Scientist: What is the target, and where is its site?

Colleague: It is a YtkA-like domain-containing protein from Bdellovibrio, possibly just one domain of it. The site combines a greasy N-terminal helix with a short stretch of strand and neighbouring loops.

Scientist: Here is the target sequence: MKALMLILSVCLFASCANPDYVSDDDQHLQNKPMADGAYFSKVRIMAKISWENAPTSEQANAFVLNFSAPSDQFNELAVSLWMPSMGHGSIPVKIEKINATQYRITDVYFLMPGDWDIRFTLKNNGVTIDSSYASMIVP

Our starting minibinder, 83 residues long, is: DENENFFLALLQYYGKKIVRVKEKPDGEYDFDVDVSPLPDYVKKVLIAGAKDLIKEMEEEGVTSLEEKNAYKLFKKTLKAAQQ

Modelled complex:
């Protein structure tokens, strides 16, 4: 079992899946991911990403997530990173609530350049009530 | 183990940049690893994952040619990242 995984590691230089390209003409407002924000369809609020510096794969990144309105439907935000083309995430981010509409997310490491999803989960007392994501190319 | 998965993904992505490979007549490889182009946090992730993988291989034993080559690569990568 683990020997097969190690054999695949030695052969790793040949395998990399390319993501499918989606043209601008295929955009759908309700379910299309954005690079700079996410819409939460159940809570019916928008969140916008404000990067402290342009994001890169070469350093820790930080952003403020700005909700369009306060909501009493959730009391917790979870954030994770996912690289769909390679099927892995990253190390955990840190989340700090600033006020009713703003959270600061730090320790945002994109382990390598490419396409990344930033996944957002809204929870109320540990129960997931909504989720959304932003999708972007990180240099 | 998440650290092992991150290590393998990083080698998959960065390997052409940081690893040089020479094949020997017996089918074993010699590796030369230079991690100096990589950010410091990537080196830390490589160290953590390499340690976990090397420990598992040493506990289970390294017998096949492919396992010997992988083990050699992981040890060289760990050594390079710790410098």
């Amino acid at each position: 079992m683990k020997a097969l995984m190690l054999i695949l590691s030695v052969c790793l230089f040949a395998s990399c899946a390319n993501p499918d390209y989606v043209s601008d003409d295929d955009q759908h407002l309700q379910n299309k991911p954005m690079a700079d924000g996410a819409y939460f369809s159940k809570v019916r609020i928008m969140a916008k990403i404000s990067w402290e510096n342009a994001p890169t794969s070469e350093q820790a990144n930080a952003f403020v997530l700005n909700f369009s309105a306060p909501s009493d439907q959730f009391n917790e935000l979870a954030v994770s990173l996912w690289m769909p083309s390679m099927g892995h995430g990253s190390i955990p981010v840190k989340i700090e609530k600033i006020n009713a509409t703003q959270y600061r997310i730090t320790d945002v490491y994109f382990l390598m350049p490419g396409d990344w999803d930033i996944r957002f989960t809204l929870k109320n007392n540990g129960v997931t009530i909504d989720s959304s994501y932003a999708s972007m190319i990180v240099p | 183990d998440e650290n092992e998965n991150f290590f393998l993904a990083l080698l998959q992505y960065y390997g052409k940049k940081i690893v040089r490979v020479k094949e020997k007549p017996d089918g074993e490889y010699d590796f030369d690893v230079d991690v100096s182009p990589l950010p410091d946090y990537v080196k830390k992730v490589l160290i953590a994952g390499a340690k976990d993988l090397i420990k598992e291989m040493e506990e289970e034993g390294v017998t096949s040619l492919e396992e010997k080559n992988a083990y050699k690569l992981f040890k060289k990568t760990l050594k390079a990242a710790q410098q």

Colleague: All structures and effects on binding here are computed, not measured. Each mutant is compared with the parent, the best design so far.

Scientist: What does Leu11Tyr/Met57Ile do, in the binder's first and second helices?

Colleague: It underperforms in silico. Neither it nor the parent docks reliably, so contacts cannot say why.

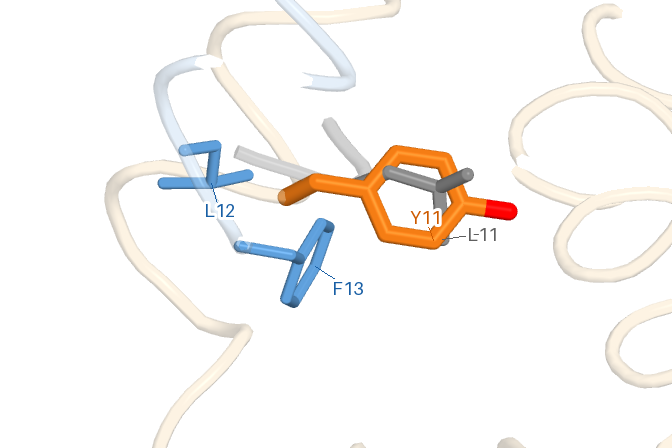
Leu11Tyr near target Leu12 and Phe13, with the old side chain gray, the new one orange and target residues blue. In every panel, a dashed line is a polar contact in that particular model; the text counts only contacts that most of the models share.

Scientist: And Met57Leu alone?

Colleague: The predicted effect is neutral. One hydrophobic side chain replaces another, and the binder's placement stays uncertain.

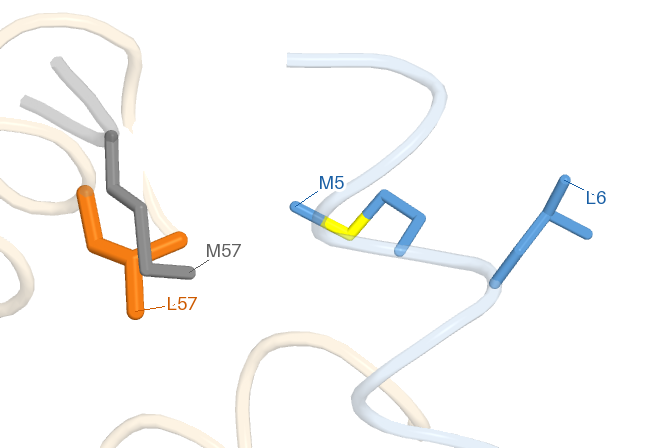
Met57Leu near target Met5 and Leu6.

Scientist: What about Leu8Glu/Leu10Phe, in the first helix?

Colleague: The predicted effect is negative. It adds a charge and a ring, but without a dependable complex I cannot blame either.

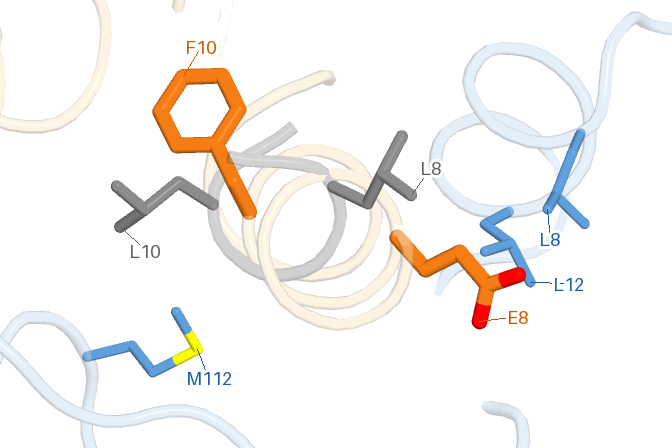
Leu8Glu/Leu10Phe near target Leu8, Leu12 and Met112, with the old binder overlaid on the new pose.

Scientist: And Tyr13Glu, in the same helix?

Colleague: That mutant underperforms in silico. An aromatic ring gives way to an acid, with no trustworthy contacts before or after.

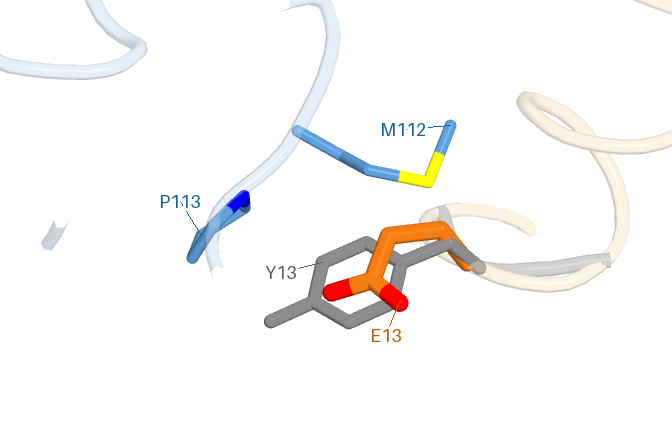
Tyr13Glu near target Met112 and Pro113, with the old binder overlaid on the new pose.

Scientist: How does Phe6Tyr fare, near the start of that helix?

Colleague: It matches the parent in silico. The added hydroxyl leaves the docking unresolved.

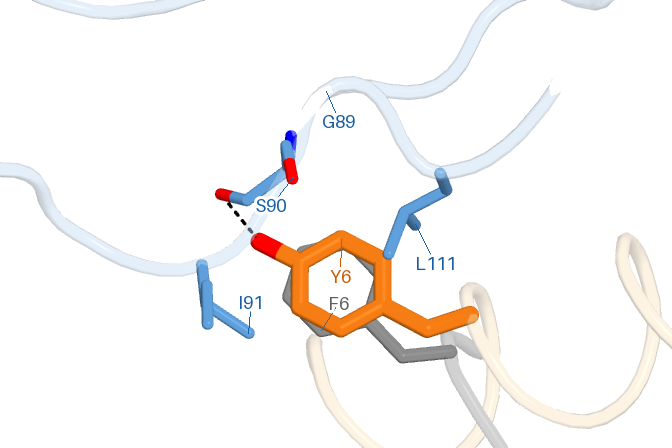
Phe6Tyr near target Gly89, Ser90, Ile91 and Leu111.

Scientist: And Phe6Ile/Glu56Trp, across the first two helices?

Colleague: The predicted effect is neutral. With neither design settled on the target, that says little about what these positions prefer.

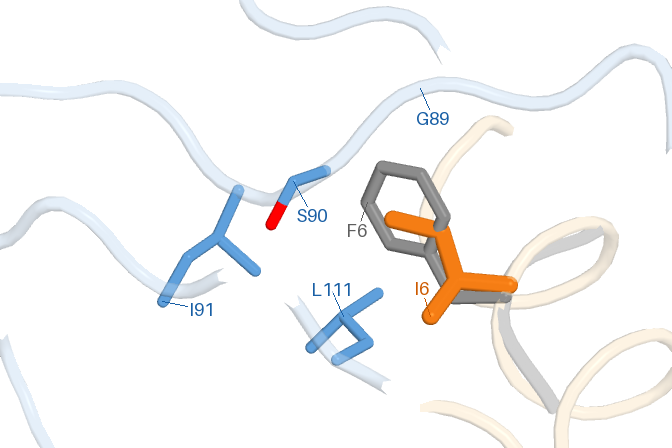
Phe6Ile near target Gly89, Ser90, Ile91 and Leu111.

Scientist: What about Tyr29Phe/Val45Leu, in the second strand and second helix?

Colleague: It outperforms the parent by a wide margin in silico, and both changes carry forward. A credible pose emerges, in which Leu45 grazes target Ile91 and Leu111, while Phe29 has no consistent partner. The longer leucine may reach that hydrophobic patch better, or losing the hydroxyl may help the binder's own packing. The pair does not separate these possibilities.

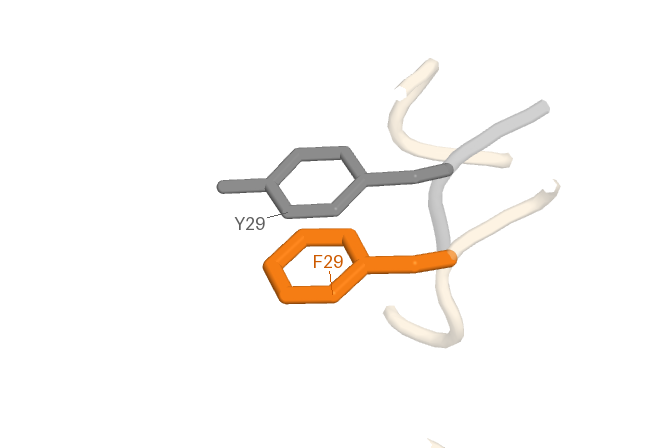
Tyr29Phe, with no target residue close enough to draw.

Scientist: And Tyr41Phe, in the second helix?

Colleague: The predicted effect is strongly positive, making this the parent. The tyrosine hydrogen-bonds to the backbone of target Ser57 and Phe110 and rests against Gln59 and Tyr109. Phenylalanine gives up those bonds, and the binder shifts so that the ring also meets target Glu58 and Leu111. I infer that the hydroxyl holds the binder in a less favorable position.

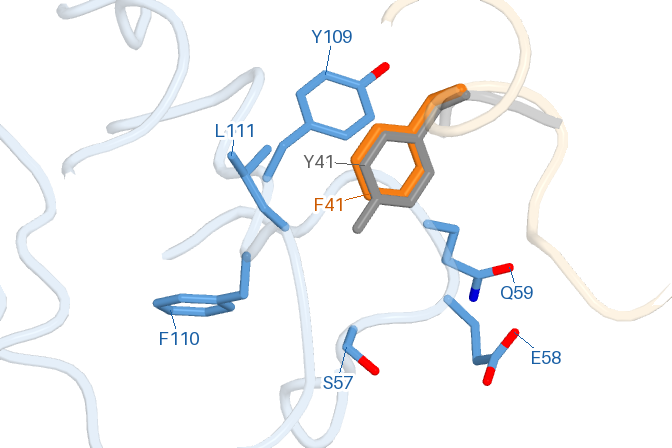
Tyr41Phe among target Ser57, Glu58, Gln59, Tyr109, Phe110 and Leu111, with the old binder overlaid on the new pose.

Scientist: What happens with Tyr13Thr/Phe29Met?

Colleague: It underperforms badly in silico, and the pose becomes unreliable. In the parent, Tyr13 lies against target Met86, Met112 and Pro113, while Phe29 only brushes target Ala14. Threonine is probably too small to cover that nonpolar patch, though both changes could contribute.

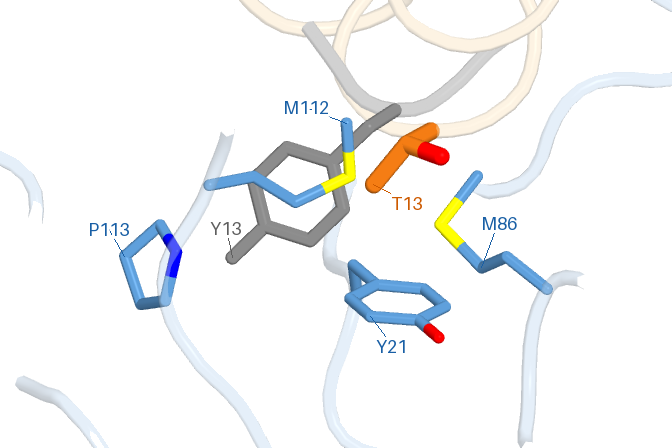
Tyr13Thr near target Met86, Met112 and Pro113, with the mutant overlaid on the parent's pose.

Scientist: And Ala9Leu/Gln12Trp, both in the first helix?

Colleague: The predicted effect is strongly negative. Position 9 keeps target His88 and adds Met112, while position 12 keeps target Met86 and adds Leu12 and Ala17. But the binder moves, separating its Leu10 from target Leu111 and its Tyr14 from target Met112. The extra bulk may pry the helix from its seat.

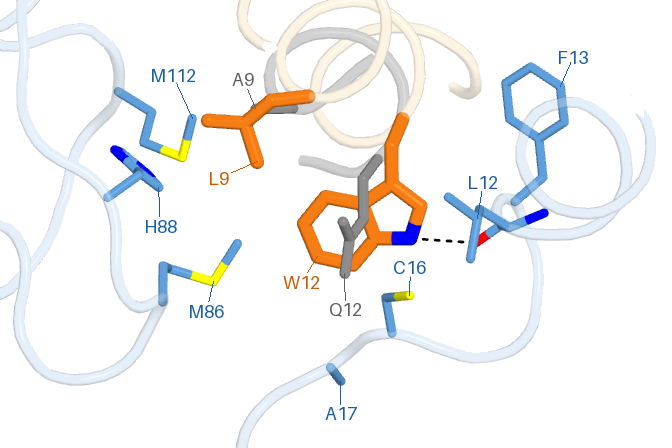
Ala9Leu/Gln12Trp near target Leu12, Ala17, Met86, His88 and Met112.

Scientist: What about Tyr13Leu/Lys16Thr, further along that helix?

Colleague: This mutant underperforms heavily in silico and has no reliable pose. Lys16 has no regular target partner in the parent, so suspicion falls on losing the Tyr13 ring over target Met86, Met112 and Pro113. Hydrophobicity alone may not suffice there, though the change is not isolated.

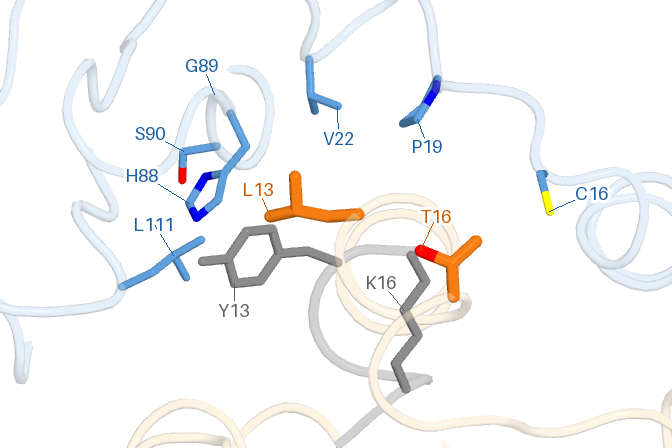
Tyr13Leu/Lys16Thr with target Cys16, Pro19, His88 and Leu111.

Scientist: And Leu8Gln/Val21Ala, in the first helix and first strand?

Colleague: It is level with the parent in silico and is not kept. Neither original residue touches the target consistently, which may explain the tolerance. Gln8 now meets target Leu6. Elsewhere, binder Phe6, Leu53 and Glu66 gain target Gly89, Leu6 and Ile7 respectively, while binder Tyr13 loses target Met86.

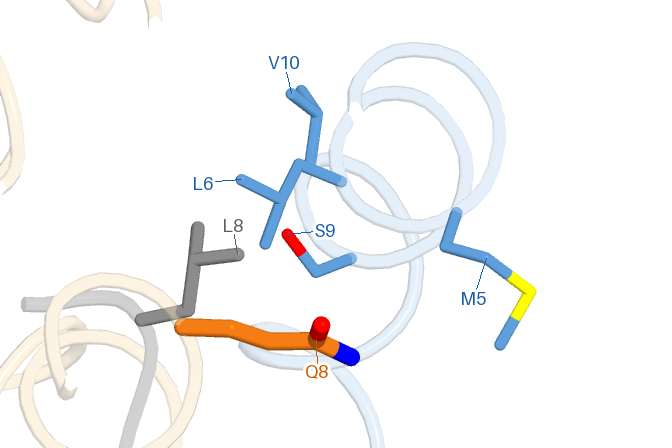
Leu8Gln near target Met5, Leu6, Ser9 and Val10.

Scientist: How about Phe6Gln/Gln12Lys?

Colleague: The predicted effect is large and negative. Phe6 covers target Ser90, Ile91 and Leu111, whereas glutamine retains only Leu111. Position 12 touches target Met86 either way. A polar amide on that greasy patch is the likelier culprit, but the new charge may also matter.

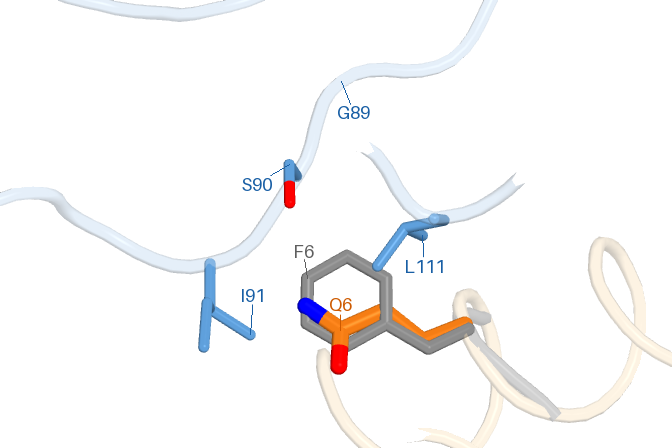
Phe6Gln near target Gly89, Ser90, Ile91 and Leu111.

Scientist: And Phe41Tyr/Glu66Asp, which also alters the third helix?

Colleague: It underperforms sharply in silico. Tyr41 regains its bonds to the backbone of target Ser57 and Phe110 but loses Gln59 and Leu111. Asp66 picks up target Leu6. As the pose shifts, binder Phe6 gains target Gly89, but binder Leu10 and Tyr13 leave target Leu111 and Met86. This fits the earlier preference for phenylalanine, although the aspartate may contribute.

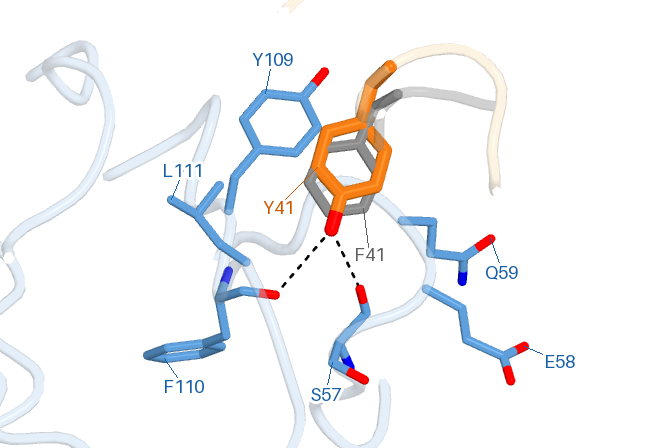
Phe41Tyr among target Ser57, Glu58, Gln59, Tyr109, Phe110 and Leu111.

Scientist: What does Phe6Met do?

Colleague: Its predicted effect is strongly negative. Methionine touches the same target Ser90, Ile91 and Leu111, though binder Tyr14 loses target Met112. The contacts explain little of so large a drop. Perhaps a flat, rigid ring supports this pose better than a flexible chain.

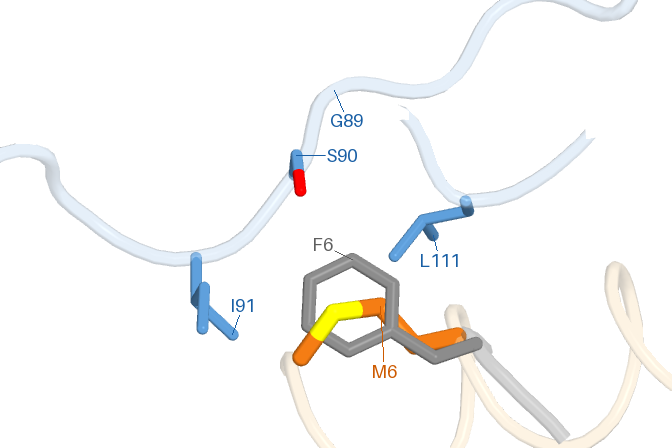
Phe6Met near target Gly89, Ser90, Ile91 and Leu111.

Scientist: And Val42Lys, in the second helix?

Colleague: It outperforms the parent in silico and takes its place. Valine only skims target Leu111. Lysine lies along it, hydrogen-bonds to the backbone of target Ser57 and Leu111, and forms a salt bridge with target Glu58. The pose shifts, and binder Phe41 lets go of Leu111. A long nonpolar stem with a positive tip seems well suited to a spot where a greasy surface meets an acid.

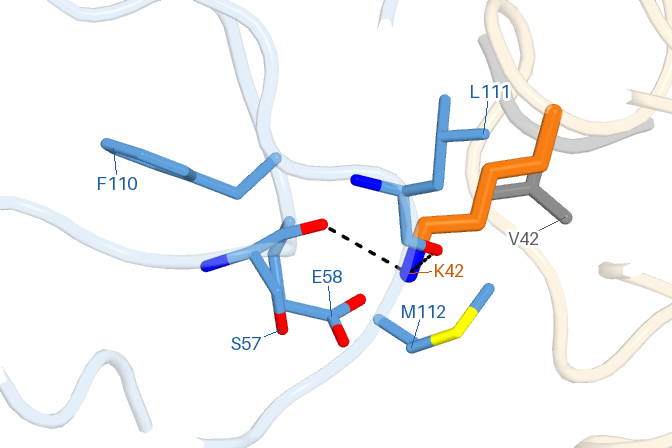
Val42Lys near target Ser57, Glu58, Phe110, Leu111 and Met112.

Scientist: What about Phe6Tyr on this parent?

Colleague: The predicted effect is neutral, so Phe6 stays. The pose shifts, but the ring still covers target Ser90, Ile91 and Leu111, and tyrosine adds a hydrogen bond to the Ser90 backbone. That bond may only repay the cost of taking the hydroxyl out of water.

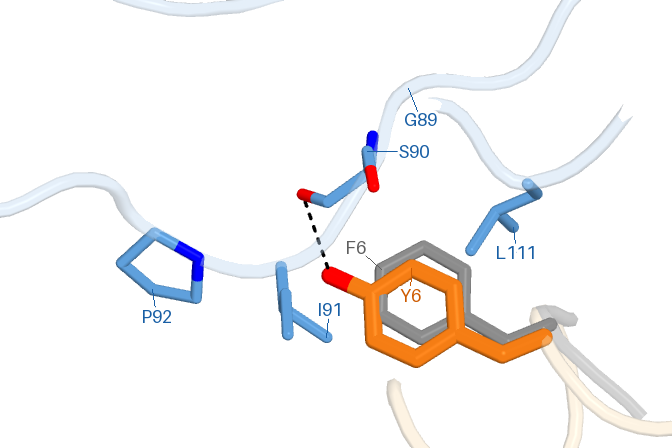
Phe6Tyr near target Gly89, Ser90, Ile91, Pro92 and Leu111.

Scientist: And Phe6Asn/Ala9Leu?

Colleague: It underperforms by a wide margin in silico. Asparagine loses target Ser90 and scarcely reaches Ile91 and Leu111, while Leu9 touches target His88 as alanine does. Binder Tyr14 leaves target Met112, and binder Lys42 loses its salt bridge to target Glu58. The missing ring, the bulk at position 9, or both could be responsible.

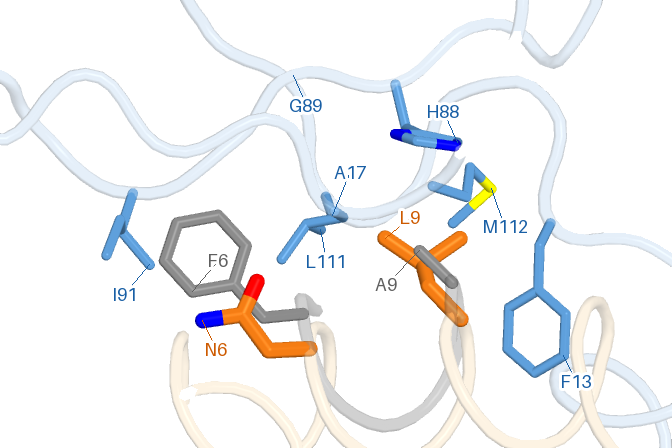
Phe6Asn/Ala9Leu near target His88, Gly89, Ile91, Leu111 and Met112.

Scientist: How does Phe29Leu fare, in the second strand?

Colleague: It ties with the parent in silico and is not adopted. Phe29 now rests on target Val10, and leucine loses that contact, which suggests it contributes little.

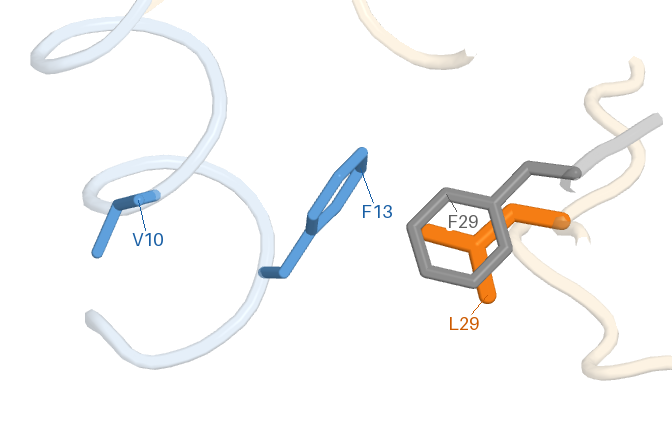
Phe29Leu near target Val10 and Phe13.

Scientist: So which design is best overall?

Colleague: The one carrying Tyr29Phe/Tyr41Phe/Val42Lys/Val45Leu. It far outperforms the start in silico and has a confidently predicted interface. Its sequence is: DENENFFLALLQYYGKKIVRVKEKPDGEFDFDVDVSPLPDFKKKLLIAGAKDLIKEMEEEGVTSLEEKNAYKLFKKTLKAAQQ

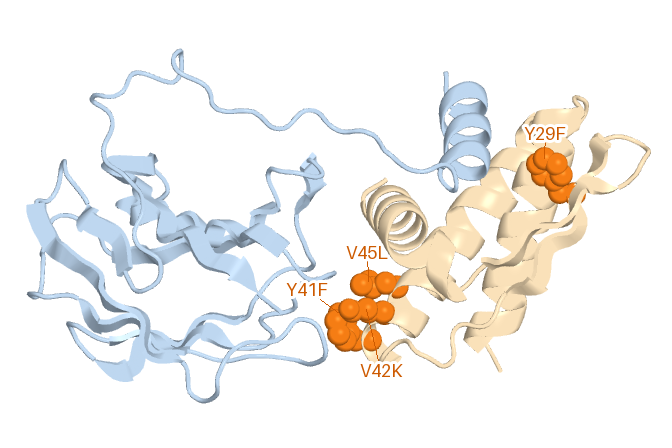
The final complex, with the target pale blue, the binder pale orange and side chains that differ from the start as orange spheres.

Scientist: What does this target want from a binder?

Colleague: In the first helix, the predictions favor phenylalanine or tyrosine at position 6, over target Ser90, Ile91 and Leu111. Less firmly, since they only change in pairs once the binder is docked, they favor Tyr13 over target Met86, Met112 and Pro113, and a small Ala9 against target His88. Binder Leu10 and Tyr14 complete that face on target Leu111 and Met112.

In the second helix, they favor Phe41 against target Tyr109 and the Ser57 to Gln59 loop, Lys42 paired with target Glu58, and probably Leu45 beside target Ile91. Binder Val19, Val21, Met57, Leu73 and Phe74 add hydrophobic packing on target Leu6 and Phe13, though their importance is not established.

They argue against losing the ring at 6 or 13, enlarging 9 and 12 together, or putting a hydroxyl on the ring at 41. Extra contacts or hydrogen bonds do not by themselves improve predicted binding.